Designing a nanobody against a Streptacidiphilus STAS domain protein

The target was a STAS domain-containing protein from Streptacidiphilus.

Target sequence: MVFSIARDACAIVVVTVHGPLTVDNRPVLCRAVDDELRLHAARVVVDFGDGELGPVDVSTALRIERMCRGRATACALVTGDRDRLRQALADNAADGYGPVIATNLAAALAPARAAGLPPT

Starting nanobody: QVQLVESGGGLVQAGDSLRLSCAASGRTSGTSVAGWFRQALGKEREFVAVIFLESGIAYYTDSVKGRFTISRDNAKNTVYLQMNSLKPEDTAVYYCARASKVLFPGDRPTIEGDYWGQGTQVTVSS

Predicted structure:
Amino acid sequence: MVFSIARDACAIVVVTVHGPLTVDNRPVLCRAVDDELRLHAARVVVDFGDGELGPVDVSTALRIERMCRGRATACALVTGDRDRLRQALADNAADGYGPVIATNLAAALAPARAAGLPPT
Amino acid sequence: QVQLVESGGGLVQAGDSLRLSCAASGRTSGTSVAGWFRQALGKEREFVAVIFLESGIAYYTDSVKGRFTISRDNAKNTVYLQMNSLKPEDTAVYYCARASKVLFPGDRPTIEGDYWGQGTQVTVSS
Repeated sequence: MVFSIARDACAIVVVTVHGPLTVDNRPVLCRAVDDELRLHAARVVVDFGDGELGPVDVSTALRIERMCRGRATACALVTGDRDRLRQALADNAADGYGPVIATNLAAALAPARAAGLPPT
Repeated sequence: QVQLVESGGGLVQAGDSLRLSCAASGRTSGTSVAGWFRQALGKEREFVAVIFLESGIAYYTDSVKGRFTISRDNAKNTVYLQMNSLKPEDTAVYYCARASKVLFPGDRPTIEGDYWGQGTQVTVSS
């Protein structure tokens, strides 16, 4: 039991990480997300839950954000450990845009449902 | 409350094709994923294929890749399994299922079905 993927009628993709990611299962997750992006996901949300993030979890979050940015697809990350992801993004960032980081799934989904339009 | 009805099973010879259908009725909201499983006599039920109904993205167990194709007709609330180049090892009761997500417990996808059909027998003779 590692991760799951849901894709709703609005093409919002939620990847839920149920346990710590490893070097063996990260490629499976990344390939699955790439498939969603190729089939025009409107948004990708990666939900790590409330648990402590391991190094592979953090590296996976960074990779998924770059994949989404390369496709101009909105990316949101859900974690109880926002400071760790913010620090990792700061340490690895080019200047500019970063993903939404929320503490719960509802907050990560709200901008897509409320706006209906991309930010200008 | 979703009801799933499989059809299209039967007795065929090795090399033949069959097409299974799974018609859904009732409240289908929240069932964004559909799949097929099979259970051979004396074996555990095993995953065959899954499809995301919105996108058409599909995953297959290795033993059926290139031979089986899962597809859907959302207007009819129906999911299909086209089975080509059938082998005696494909003999099983085939079940369709619906769920909200695809699970990856390791390197192979599956679903935990919220709703299941009754099953349809496929028998492939040599």

The structures here were modeled, so every effect on binding is a prediction rather than a measurement.

The first candidate carried Y59F/F104Y. The binder's Tyr59, in CDR2, grazed target Ala32 and Asp35. Phe104, in CDR3, made backbone hydrogen bonds with target Val2 and Phe3 and lay against Phe3, Ile5 and Val28. Predicted association was strongly disfavored relative to the starting design, which remained the parent, the best design so far. No reliable bound arrangement emerged. A hydroxyl at 104 may suit that greasy patch poorly, though either replacement could have been responsible.

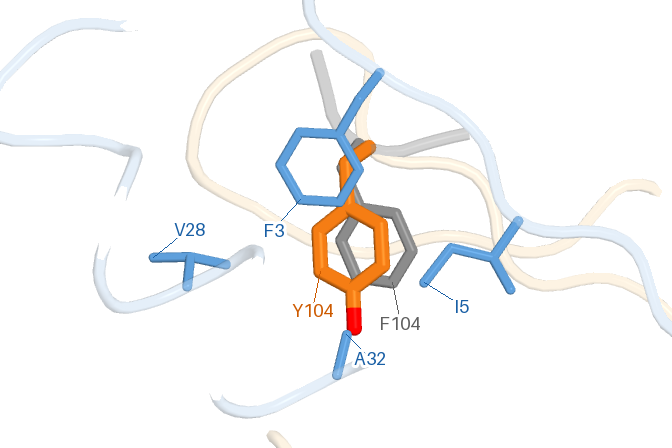
F104Y, with the old side chain in gray, the new one in orange, and target Phe3, Ile5, Val28 and Ala32 in blue. Dashes in these pictures mark polar contacts in a single prediction; the text follows the consensus of the predictions, so the two can differ.

L103I/G113A changed two CDR3 residues: Leu103 brushed target Phe3 and Ser4, while Gly113 had no lasting contact. The pair was a probable improvement and became the parent. Ile103 rested against target Met1, and Ala113 still made no consistent contact. The new hydrophobic contact may have helped, as might a less flexible loop, but neither replacement was tested alone.

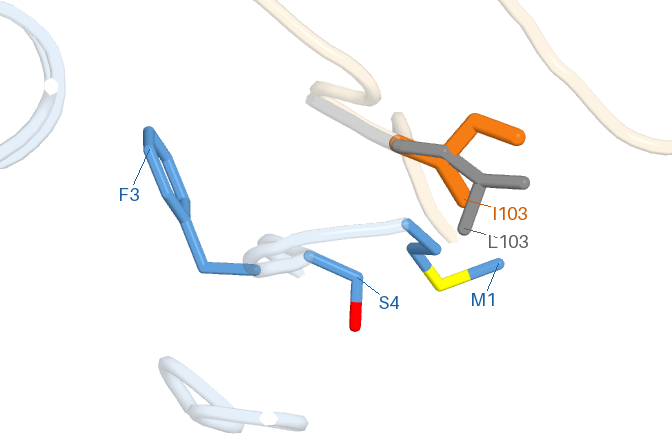
L103I beside target Met1, Phe3 and Ser4.

Y59N replaced the tyrosine that skimmed Ala32 and Asp35 on the target's helix. This variant was predicted to bind far less tightly than the parent. Asn59 had no persistent contact with the target. Losing so light a touch hardly explains the drop, although the ring may have supported neighboring binder residues.

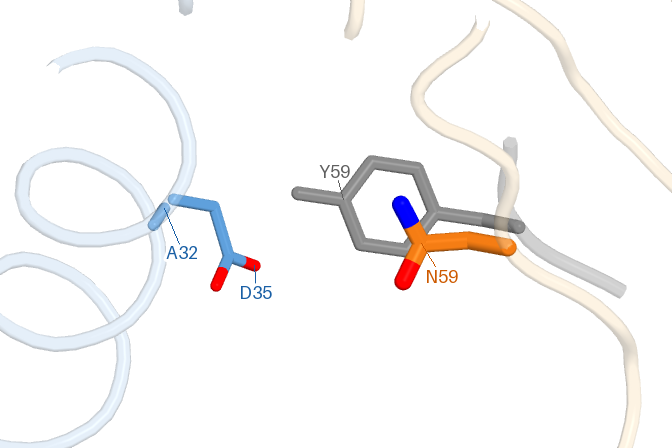
Y59N near target Ala32 and Asp35.

K101H changed a CDR3 lysine that lay against Ser4 and Ala6 on the target's strand. With histidine there, modeled association was on par with the parent, which was kept. His101 held both contacts, suggesting that lysine's positive charge was not essential.

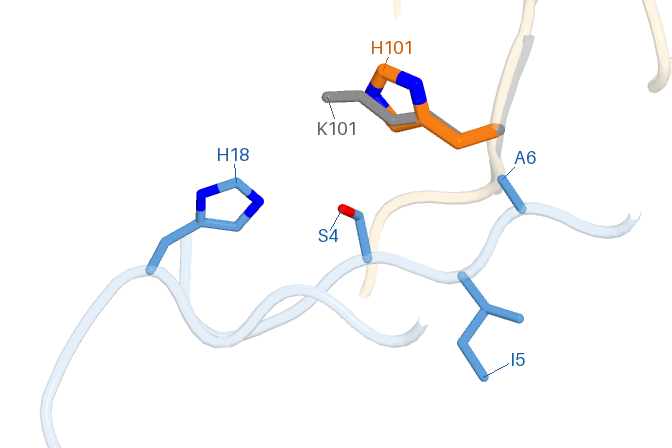
K101H with target Ser4, Ile5, Ala6 and His18.

K101T put threonine in place of the same lysine over target Ser4 and Ala6. It was a probable impairment and was dropped. Thr101 touched target Ile5 and Ala6 but no longer Ser4. A short side chain that branches near the backbone may cover this stretch less well.

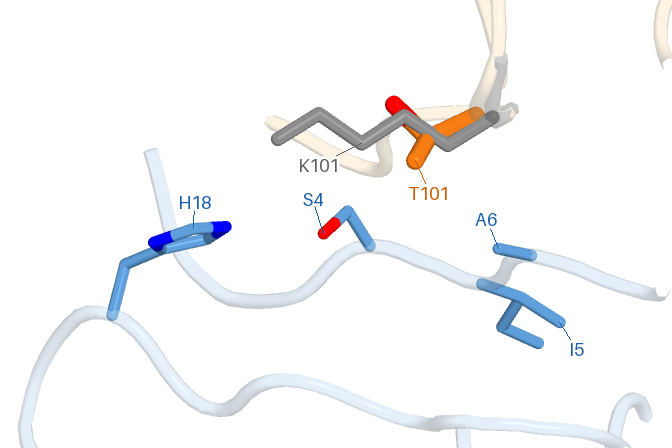
K101T with target Ser4, Ile5, Ala6 and His18.

F104L exchanged the ring that met target Phe3, Ile5 and Val28 for an aliphatic side chain. The variant was expected to bind much more weakly than the parent. It could not be placed on the target with confidence, which suggests that hydrophobicity alone was insufficient and that the ring's size and flat shape mattered.

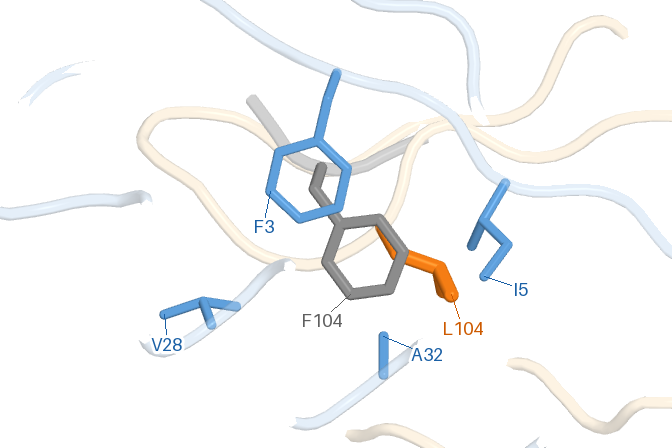
F104L among target Phe3, Ile5, Val28 and Ala32.

V102L lengthened a CDR3 valine whose backbone hydrogen-bonded to that of target Ile5. Computed association was heavily disfavored relative to the parent. The bond survived, and the binder's Ser55 even gained contact with target Leu39, so the contacts do not explain the loss. Valine's preference for an extended backbone may have suited this strand-like pairing.

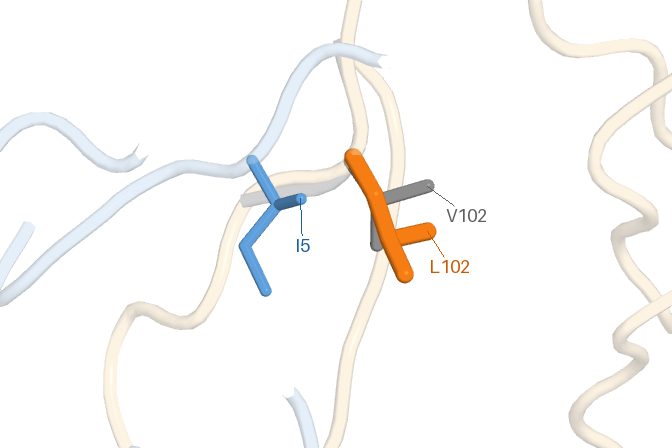
V102L next to target Ile5.

S32N/S100I replaced two binder serines at the interface's edge. Ser32, in CDR1, grazed target Arg7 and Asp8, and Ser100, in CDR3, grazed Ala6. The prediction was a large impairment, and the parent stayed. Both new residues kept those faint contacts, with Asn32 also brushing target Ala9. The contacts offered no clear cause, and the two effects could not be separated.

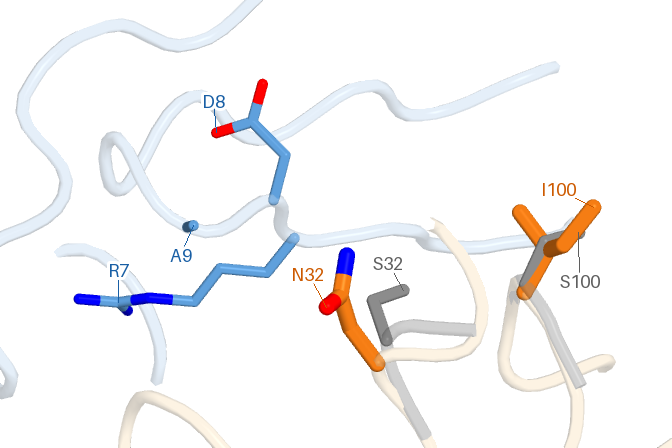
S32N/S100I with target Arg7, Asp8 and Ala9.

I57K/K101I altered two loops. Ile57, in CDR2, sat against Asp35, Glu36 and Leu39 on the target's helix, while Lys101 covered target Ser4 and Ala6. This candidate was predicted to bind far less tightly than the parent and gave no dependable complex. Lysine might seem a match for the acidic residues, but isoleucine's packing may have mattered more. Alternatively, Ile101, branched like threonine, may have done the harm.

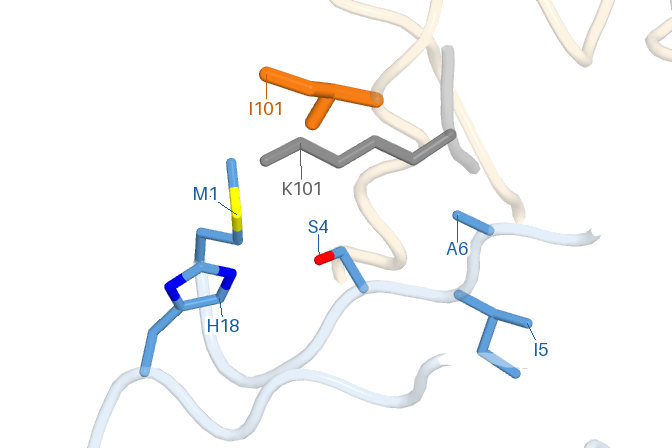
K101I laid onto the earlier design's pose, with target Ser4, Ile5 and Ala6.

F52T/F104M replaced two binder rings. Phe52, in CDR2, lay along target Ile5, Ala6 and Arg7, and Phe104 met Phe3, Ile5 and Val28. Modeled association was strongly disfavored relative to the parent, with no convincing placement. That fit a need for phenylalanine at 104, though Thr52 may have contributed.

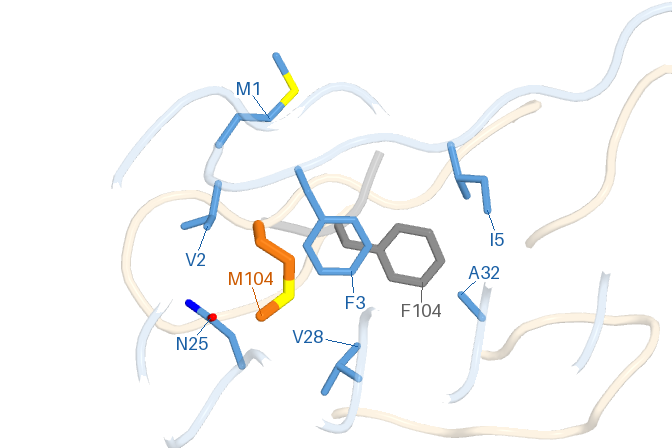
F104M with nearby target residues, including Phe3, Ile5 and Val28.

P105D changed a CDR3 proline that only just reached target Met1 and Val2. It was a probable improvement and became the parent. Asp105 settled against target Val2, although the binder's Phe104 lost contact with target Val28. Removing proline's rigid ring may have let the loop follow the start of the target's strand more closely.

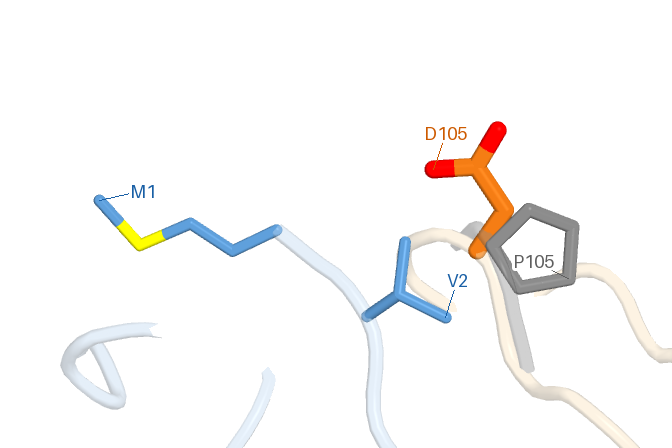
P105D beside target Met1 and Val2.

V102Y/D105I replaced both the valine paired with target Ile5 and the new aspartate against target Val2. The variant was expected to bind much less tightly than the parent, and its position on the target was unresolved. Tyrosine may have been too bulky for the backbone pairing, but losing Asp105 could also have mattered.

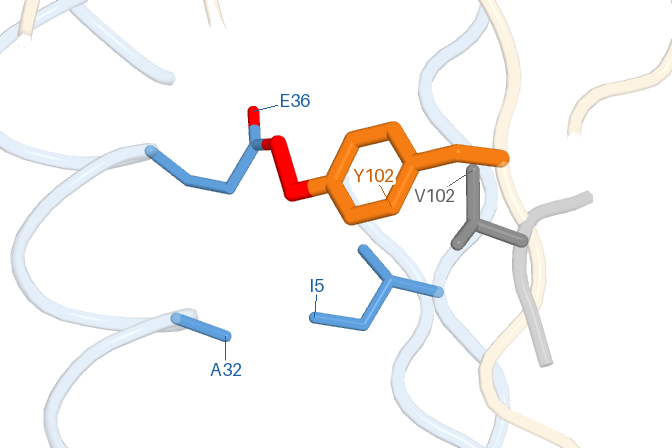
V102Y with target Ile5, Ala32 and Glu36.

S32E/V102N changed Ser32, which lightly touched target Arg7, along with the valine bonded to target Ile5. Predicted association fell far below the parent's, and no trustworthy complex emerged. Asparagine favors strands less than valine does, which may explain this, although the glutamate's effect was not isolated.

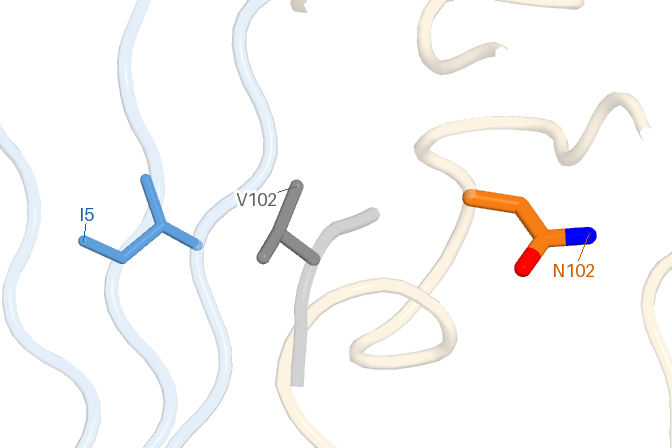
V102N laid onto the earlier design's pose, next to target Ile5.

K101E reversed the charge of the residue over target Ser4 and Ala6. It was a probable wash, so the parent kept its lysine. Glu101 retained both contacts and added a hydrogen bond to target Ser4. Reaching that serine seemed to matter more than charge, and the extra bond brought no evident gain.

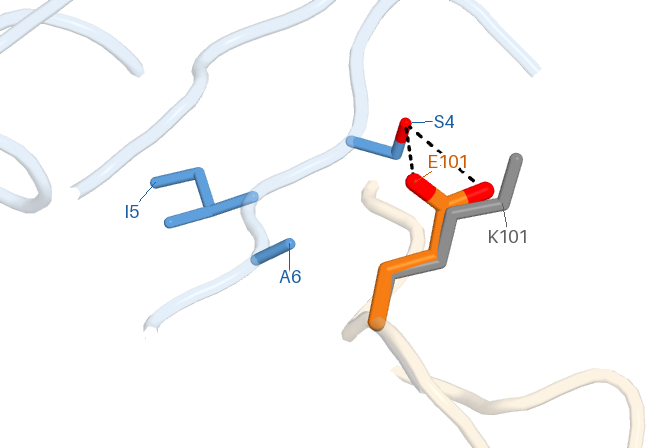
K101E with target Ser4, Ile5 and Ala6.

F52I replaced the CDR2 ring lying along target Ile5, Ala6 and Arg7. This variant was predicted to bind more tightly than the parent and took its place. Ile52 itself only skimmed target Ile5, Arg7 and Glu36, but other binder residues gained contacts: Glu54 leaned on target Arg7, Ser55 hydrogen-bonded to target Glu36, and Phe104 regained target Val28. Meanwhile, Lys101 lost target Ala6. The smaller hydrophobic side chain may have let its neighbors sit closer.

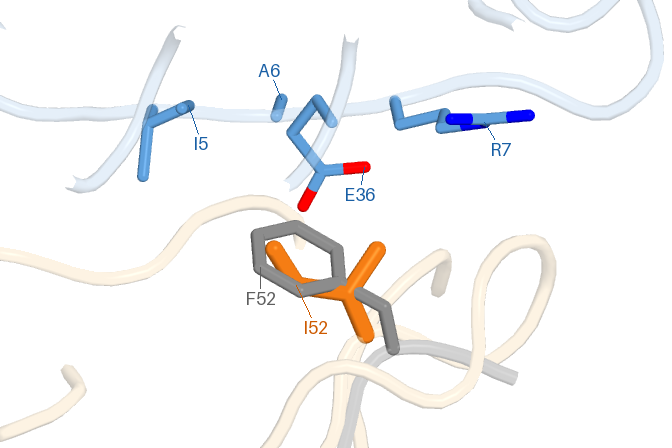
F52I among target Ile5, Ala6, Arg7 and Glu36.

F104S put a small polar residue in place of the phenylalanine, which now touched target Phe3 and Val28 and bonded to the backbone of Phe3. Computed association was strongly disfavored relative to the parent, and no reliable binding mode appeared. Serine could in principle make the same backbone bond, so the missing ring was the likely cause.

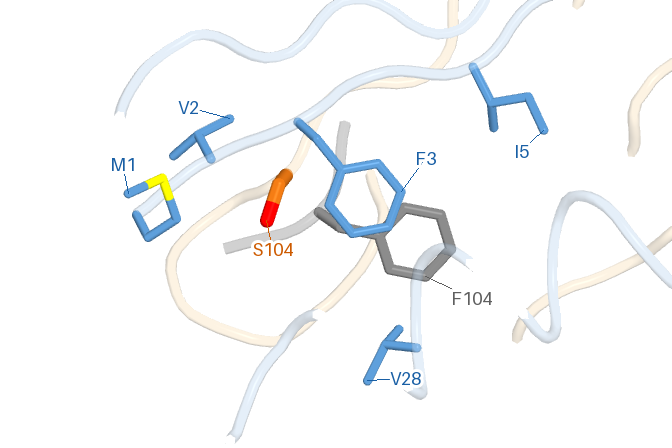
F104S laid onto the earlier design's pose, with target Phe3, Ile5 and Val28.

The best design overall carried F52I/L103I/P105D/G113A. It was predicted to be far better than the starting nanobody, and its interface was modeled with confidence.

Final sequence: QVQLVESGGGLVQAGDSLRLSCAASGRTSGTSVAGWFRQALGKEREFVAVIILESGIAYYTDSVKGRFTISRDNAKNTVYLQMNSLKPEDTAVYYCARASKVIFDGDRPTIEADYWGQGTQVTVSS

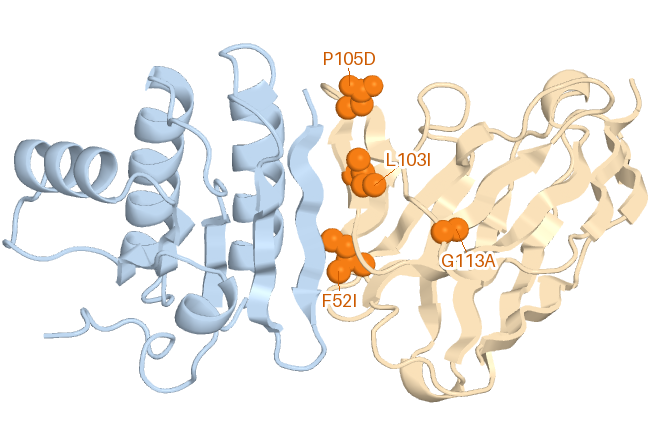
The final complex, with the target in pale blue, the binder in pale orange, and side chains that differ from the start as orange spheres.

The predictions favored a binder whose CDR3 paired with the target's first strand, with Val102 bonding to the backbone of target Ile5 and Phe104 to that of target Phe3. Position 102 appeared to need a compact, strand-friendly valine, and 104 a nonpolar ring against target Phe3 and Val28. Position 101 accepted lysine, histidine or glutamate, all of which reached target Ser4. Aspartate was preferred to proline at 105, and Ile103 and Ala113 were favored as a pair.

In CDR2, the favored design had isoleucine rather than phenylalanine at 52, and Ile57 against target Asp35, Glu36 and Leu39. The acidic Glu54 formed a salt bridge with target Arg7, and the small, polar Ser55 bonded to target Glu36, though neither binder residue was varied. The predictions argued against replacing Phe104 or Val102, putting threonine at 101, or trading Tyr59 for asparagine, however lightly that tyrosine seemed to touch the target.